Researcher: Which surface does this nanobody cover on its target, a DUF5659 domain-containing protein from an Elusimicrobiota bacterium?

Target: MGSGFFLVRMRMKEINGSTAVTYSTRDYWLAGALLAAGHKLLRLDWQSGRAFFVFNDLEKCEQAAGAYWAGTLKVSAKVFTDALRTLKDRLYGNGYDKSRP

Starting binder: QVQLVESGGGSVQAGGSLRLSCAASGVTSDFEVMGWFRQAPGKQREFVAAIAVDSQHMYYADSVKGRFTITRDNAKNTMYLQMDSLKPEDTAVYYCNAIVTIGYIHRETYWGQGTQVTVSS

Co-folded model of the target and the binder:
Amino acid sequence: MGSGFFLVRMRMKEINGSTAVTYSTRDYWLAGALLAAGHKLLRLDWQSGRAFFVFNDLEKCEQAAGAYWAGTLKVSAKVFTDALRTLKDRLYGNGYDKSRP
Amino acid sequence: QVQLVESGGGSVQAGGSLRLSCAASGVTSDFEVMGWFRQAPGKQREFVAAIAVDSQHMYYADSVKGRFTITRDNAKNTMYLQMDSLKPEDTAVYYCNAIVTIGYIHRETYWGQGTQVTVSS
């Protein structure tokens, strides 16, 4: 059972007045869109050779991710490309080799 | 290579139900996201639903929330779209979509050939 399942379960259950639960994704492009939309990136979690982008405020991130998939999320083009560069620097600053499209 | 094959489309009267399936073959253990899009004649392809494979996050277009349910059978690498309370405006070609991530940022996107769903009033 991966930690991703645990985080999702905590997200579904953790509502009772404590701190906002986190939103986690492996999707670099979605993470860039969330960052460009002003959501706070808390950290990268590294598990099983995978990088998870962890944001605060689960509910707002879920709404933004839904808008992203629907094609209705609007962000500044420059801010988005800057966000993608920032995340790429975070990923490859740990020594991981990149893949080219 | 990755291949996506949709099935389960057809004709149904308004208020009816259909269940679409998307069977994936090839490099299937690396799927990050699977989903459904649809396109009616003369309209842009629009998002319907998606499921993030690792995290169980599910996303729905507002027009289908509460009526459609996306699920995935991990053992078969098959994704389903249960469509209930169908309306004529749901008439479209439905396309299965899958995203494979290589490394951290390289993304390959795959589309099925589409399956027709027709809802008559």
């Amino acid at each position: 059972m991966g930690s991703g399942f645990f985080l999702v379960r905590m997200r579904m259950k953790e509502i009772n007045g404590s701190t906002a639960v986190t939103y986690s994704t492996r999707d670099y492009w979605l993470a860039g869109a969330l960052l460009a939309a002003g959501h706070k990136l808390l950290r990268l979690d590294w598990q099983s050779g995978r990088a998870f982008f962890v944001f605060n405020d689960l509910e707002k991130c879920e709404q933004a991710a839904g808008a992203y998939w629907a094609g209705t999320l609007k962000v500044s083009a420059k801010v988005f490309t800057d966000a993608l560069r920032t995340l790429k620097d975070r990923l490859y600053g740990n020594g991981y080799d990149k893949s080219r499209p | 290579q990755v291949q996506l094959v949709e099935s389960g489309g057809g004709s149904v009267q308004a208020g009816g139900s259909l269940r679409l399936s998307c069977a994936a073959s090839g490099v299937t253990s690396d799927f990050e996201v699977m989903g459904w899009f649809r396109q009616a004649p003369g309209k842009q392809r629009e998002f319907v639903a998606a499921i993030a494979v690792d995290s169980q996050h599910m996303y729905y277009a507002d027009s289908v929330k509460g009526r459609f349910t996306i699920t995935r059978d991990n053992a078969k690498n098959t994704m389903y779209l249960q469509m209930d309370s169908l309306k004529p405006e749901d008439t479209a070609v439905y396309y299965c979509n899958a995203i494979v991530t290589i490394g951290y940022i390289h993304r390959e996107t795959y589309w099925g050939q589409g399956t027709q769903v027709t809802v008559s009033s």

Modeller: It covers a patch of helices, strands and loops, with the target's charged Arg26, Asp27 and Arg50 amid aromatics such as Trp29, Trp46, Trp69 and Tyr92. Numbering is sequential along each chain, not by antibody convention. All structures and effects on binding here are computed, not measured.

Researcher: Each trial builds on, and is compared with, the best design so far. Do I99L and G103S in CDR3 improve binding?

Modeller: No, a regression is predicted. Leu99 keeps contact with target Trp69, and Ser103 reaches target Arg100. However, binder Tyr104 leaves target Trp46 and binder Ile105 loses its backbone hydrogen bond to target Trp29, suggesting a disturbed loop.

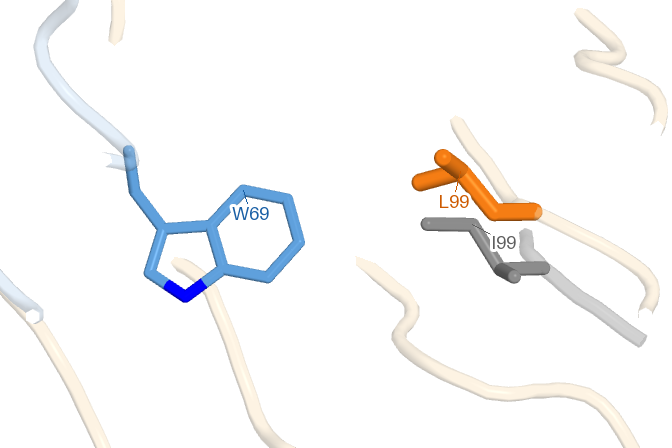
I99L by target Trp69, with the old side chain gray, the new one orange and target residues blue. Here and below, any dashes link polar atoms that lie close in one sampled model; a bond that most other predictions lack is treated as absent in the text.

Researcher: What's the verdict on Y104F with R107A?

Modeller: Unfavorable: weaker predicted binding. Phe104 stays among the target's Trp46, Leu91 and Tyr92, but Ala107 cannot keep arginine's salt bridge to target Asp27. Binder Ile105 again loses its hydrogen bond. Neither mutation can be blamed alone.

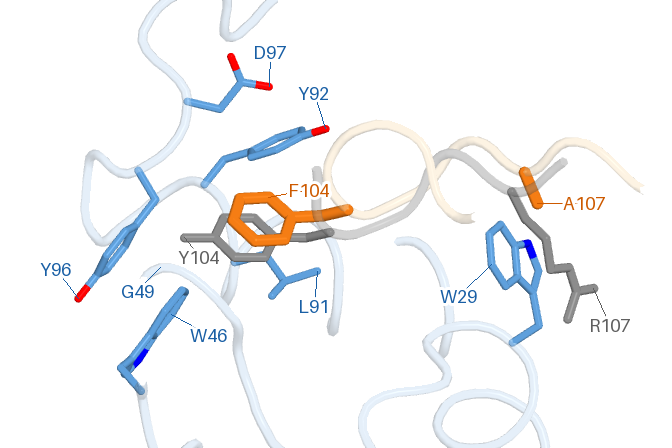
Y104F and R107A with target Trp29, Trp46, Leu91 and Tyr92.

Researcher: How do G103W and Y104F affect affinity?

Modeller: Predicted affinity decreases. Trp103 meets the target's Lys98 and Arg100, while Phe104 leaves target Trp46 and Ala51. Replacing a flexible glycine with a bulky ring may pull its neighbor out of place.

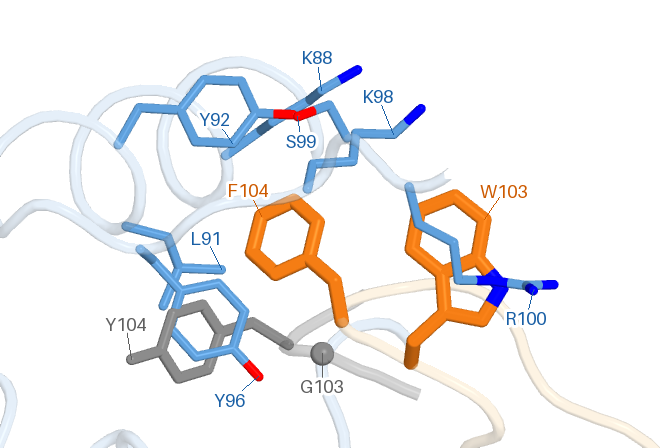
G103W and Y104F near target Tyr92, Lys98 and Arg100.

Researcher: Would it bind better or worse after E32D and Y104R?

Modeller: Neither; the prediction is similar. In CDR1, Asp32 trades a backbone hydrogen bond with target Asp27 for a salt bridge with target Arg26. Arg104 still lies against the target's Trp46 and Tyr92, and hydrogen-bonds to the backbone of its Leu91. Gains and losses may cancel.

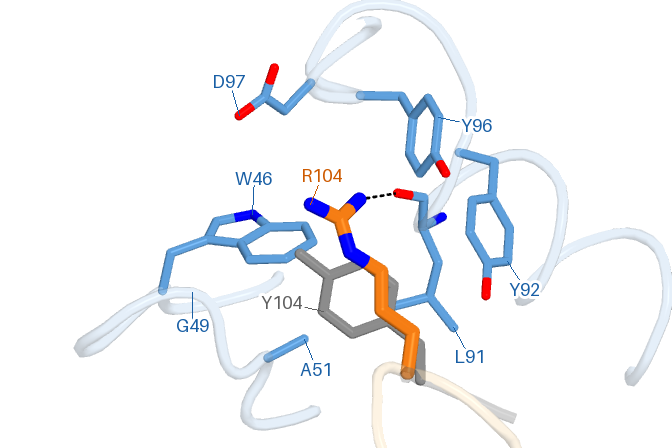
Y104R among target Trp46, Leu91 and Tyr92.

Researcher: Rate E32Q with V33Y.

Modeller: Beneficial, by the prediction, and both are carried forward. Gln32 removes a negative charge beside target Asp27 and hydrogen-bonds to the backbone of target Arg26. Tyr33 keeps valine's contact with target Trp69 and adds a hydrogen bond to Asp27. Less repulsion and better polar pairing could both contribute.

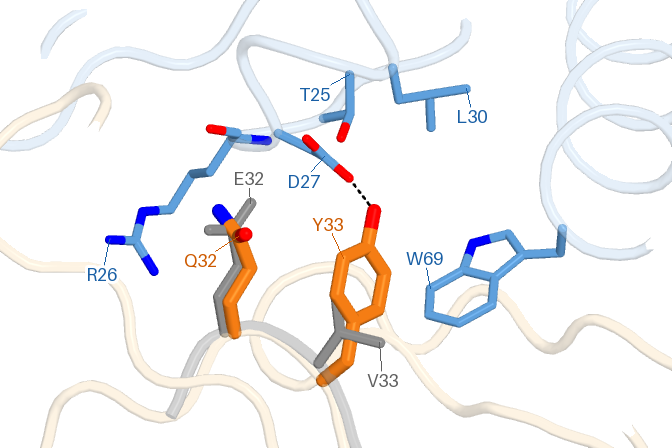
E32Q and V33Y by target Arg26, Asp27 and Trp69.

Researcher: Are S29E and Y33F an improvement?

Modeller: No, a modelled regression. Binder Glu29 only grazes target Arg50, where serine made a backbone hydrogen bond. Phe33 lacks the hydroxyl that bonded to target Asp27. The whole pose shifts, obscuring which loss matters.

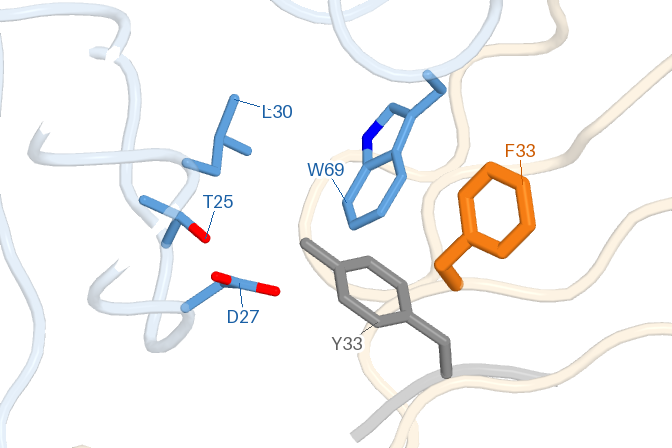
Y33F near target Asp27 and Trp69.

Researcher: What's the verdict on S55T with Y104F?

Modeller: Favorable: stronger predicted binding, so both stay. In CDR2, Thr55 gains contact with target Phe52. Phe104 adds target Ala51 to its contacts with Trp46, Leu91 and Tyr92, a largely hydrophobic site that plausibly suits a plain ring. Y104F also featured in setbacks, so context seems to matter.

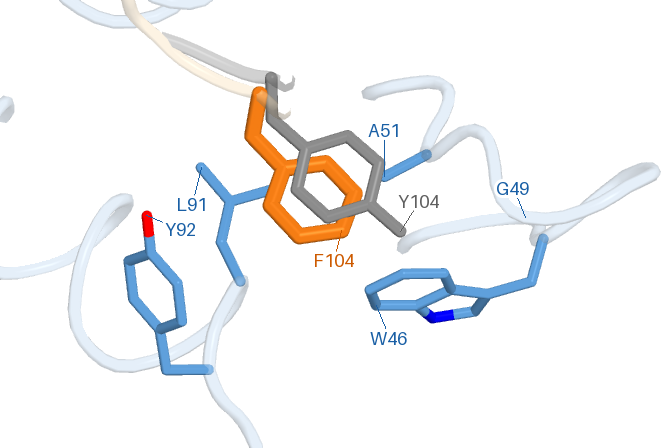
Y104F among target Trp46, Ala51, Leu91 and Tyr92.

Researcher: Evaluate Q32N, A52D and I99K.

Modeller: Predicted affinity increases, and all three are kept. Lys99 rests against target Trp69, which isoleucine by now only brushed; a long cationic side chain can suit an aromatic face. Yet Asn32 gives up glutamine's hydrogen bond, binder Asp52 scarcely reaches target Thr25, and binder Thr55 leaves target Phe52. The contacts explain this gain poorly.

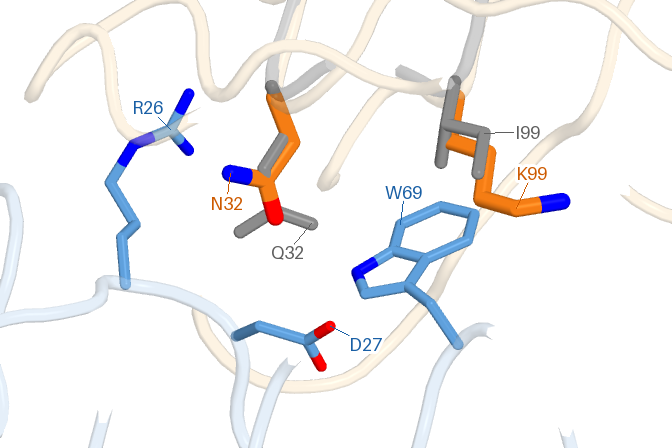
Q32N and I99K by target Arg26, Asp27 and Trp69.

Researcher: Better or worse after N32Y and D54S?

Modeller: Worse, the prediction suggests. Tyr32 hydrogen-bonds to target Asp27, but binder Tyr33 loses its own bond there. Ser54 gives up aspartate's salt bridges to the target's Arg26 and Arg50, probably a costly loss between positive charges.

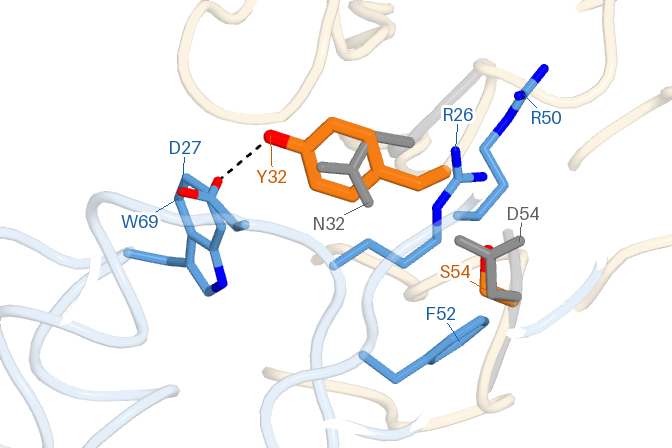
N32Y and D54S near target Arg26, Asp27 and Arg50.

Researcher: Rate V53W, T101L and H106K.

Modeller: Most likely neutral, as modelled. Binder Trp53 and Lys106, like their predecessors, make no lasting contact. Leu101 leans more on target Arg26, while binder Lys99 slips off target Trp69.

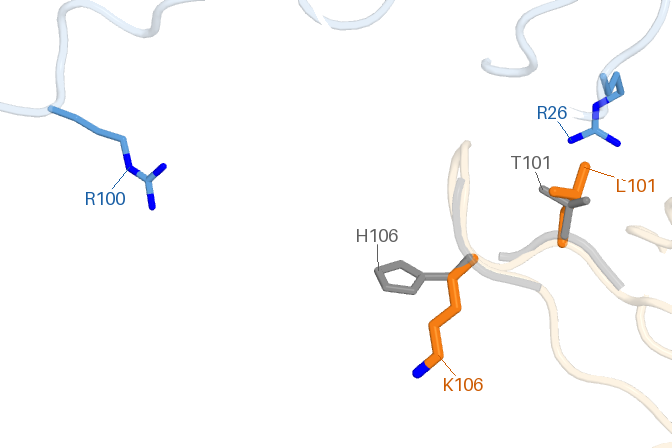
T101L and H106K with target Arg26 and Arg100.

Researcher: Does S29F with T101L improve binding?

Modeller: No, predicted binding weakens. Leu101 meets the target's Arg26 and Asp27, but binder Phe29 makes no stable contact. Its backbone bond to target Arg50 goes, as does the salt bridge from binder Asp30. Since T101L was tolerated in other company, suspicion falls on S29F unsettling CDR1.

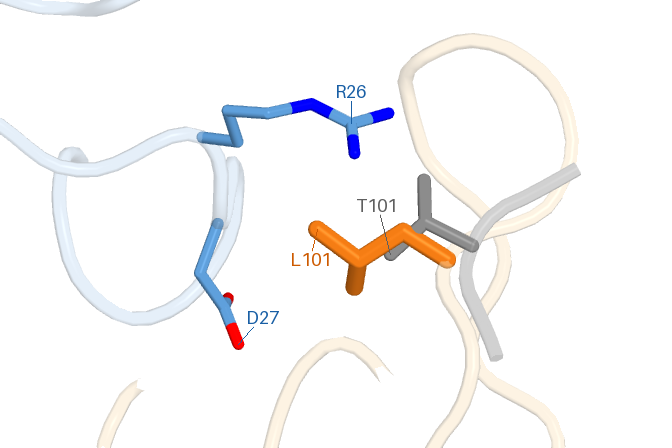
T101L beside target Arg26 and Asp27.

Researcher: What's the verdict on D30N, D54K and K99R?

Modeller: Strongly unfavorable: much weaker predicted binding. Arg99 keeps contact with target Trp69, but Asn30 loses the salt bridge to target Arg50. Lys54 puts positive charge beside the target's Arg26 and Arg50. Turning attraction into repulsion is the likeliest cause, though it isn't isolated.

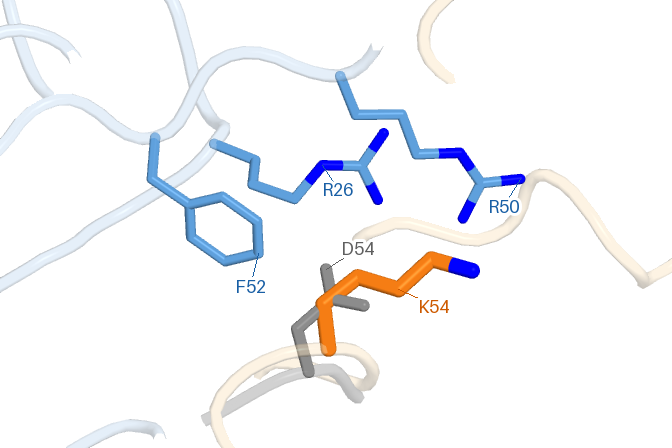
D54K by target Arg26, Arg50 and Phe52.

Researcher: Evaluate F104W with I105F.

Modeller: Predicted affinity falls sharply. Trp104 keeps phenylalanine's partners and adds target Arg50. Phe105 trades side-chain contact with target Trp29 for Tyr92, retaining the backbone bond. These contacts don't explain such a drop; enlarging both neighbors may strain the fit.

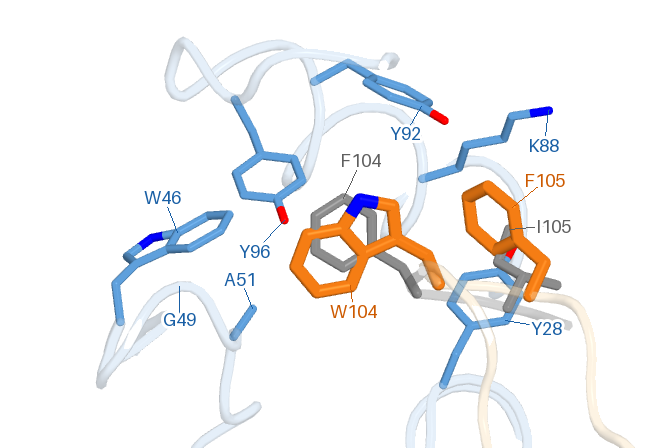
F104W and I105F near target Tyr28, Trp46 and Tyr92, with the old binder laid onto the new pose.

Researcher: Better or worse after D30E and Y33F?

Modeller: Neither; modelled binding is similar. Glu30 swaps the salt bridge with target Arg50 for a backbone hydrogen bond to target Arg26. Phe33 loses target Asp27 but keeps Trp69. The hydroxyl thus looks dispensable here, which casts more suspicion on S29E in the earlier pairing.

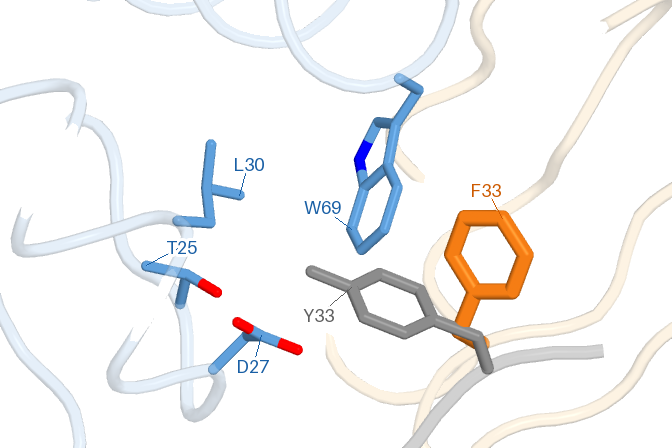
Y33F with target Thr25, Asp27 and Trp69.

Researcher: Rate H106Q with R107V.

Modeller: Neutral, in the prediction. Binder position 106 still has no firm partner. Val107 loses the salt bridge to target Asp27 and hardly reaches target Trp29, so that bridge appears unnecessary in this design.

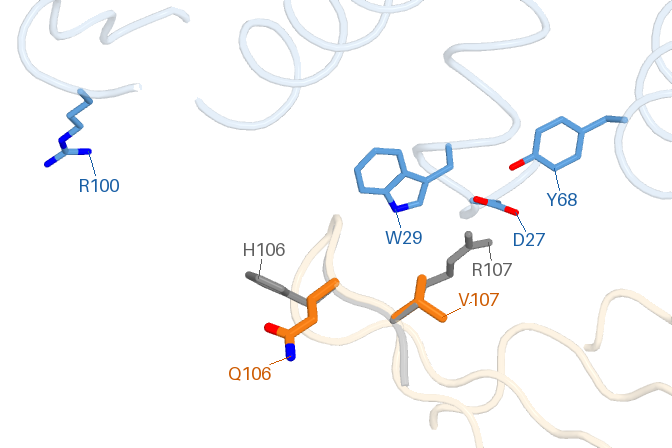
H106Q and R107V near target Asp27, Trp29 and Arg100.

Researcher: Are A50M and R107M an improvement?

Modeller: No; predicted binding is neither better nor worse. Binder Met50 touches target Trp69 as alanine did. Met107 lies against target Asp27 without a salt bridge, again at no evident cost.

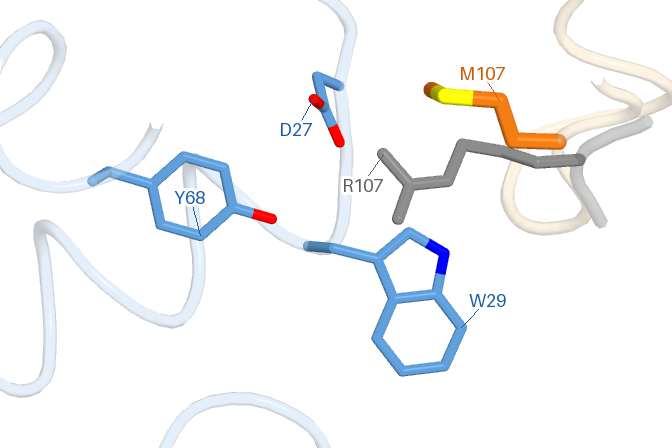
R107M near target Asp27, Trp29 and Tyr68.

Researcher: What's the verdict on F31L with Y59G?

Modeller: Unfavorable: weaker predicted binding. Leu31 preserves the backbone hydrogen bond to target Arg26. Gly59 loses tyrosine's hydrogen bond to target Tyr23 and most of its contact with the target's Ala65 and Trp69, so the missing ring is the likelier cause.

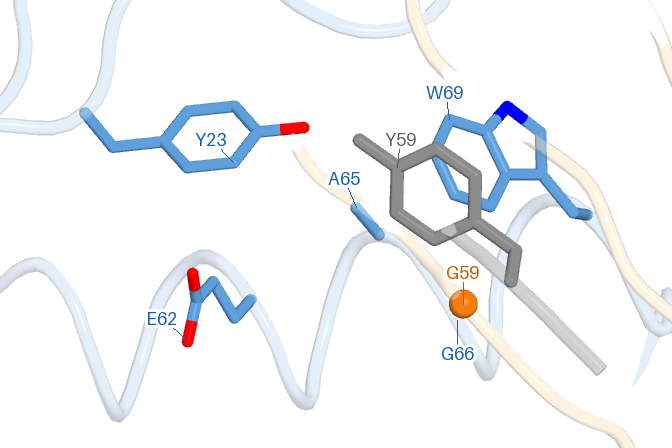
Y59G near target Tyr23, Ala65 and Trp69.

Researcher: Which design is best overall?

Modeller: The one carrying E32N, V33Y, A52D, S55T, I99K and Y104F. It is predicted to bind far better than the start, with a confidently modelled interface.

Final binder: QVQLVESGGGSVQAGGSLRLSCAASGVTSDFNYMGWFRQAPGKQREFVAAIDVDTQHMYYADSVKGRFTITRDNAKNTMYLQMDSLKPEDTAVYYCNAKVTIGFIHRETYWGQGTQVTVSS

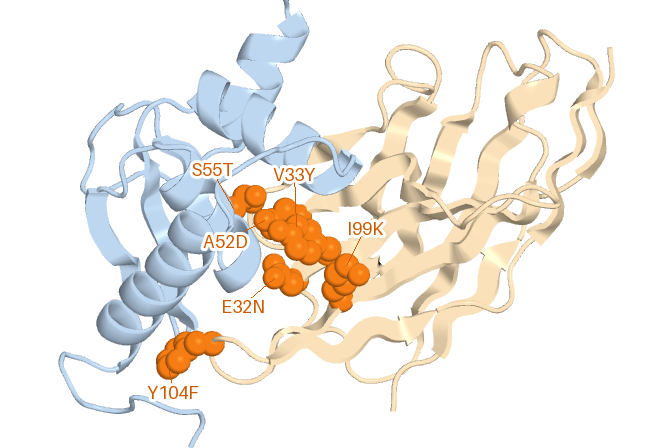
The final complex, target pale blue and binder pale orange, with side chains that differ from the start as orange spheres.

Researcher: What does this target want from a binder?

Modeller: The predictions favor negative charge facing the target's Arg26 and Arg50, especially binder Asp54, supported by Asp30. In CDR1, they favor a small serine at 29, a neutral amide at 32 and an aromatic at 33. Binder Tyr33, Phe47, Ala50, Tyr59 and Lys99 gather around target Trp69, with Tyr59 also bonding to target Tyr23.

In CDR3, they favor Gly103, then Phe104 against the target's Trp46, Leu91 and Tyr92, and Ile105 against its Tyr28 and Trp29. Binder positions 53, 106 and, in the final design, 107 look tolerant.

They argue against positive charge at binder position 54, larger residues at 29 or 103, enlarging 104 and 105 together, and stripping the ring from 59. Because mutations came in groups, each preference remains an inference.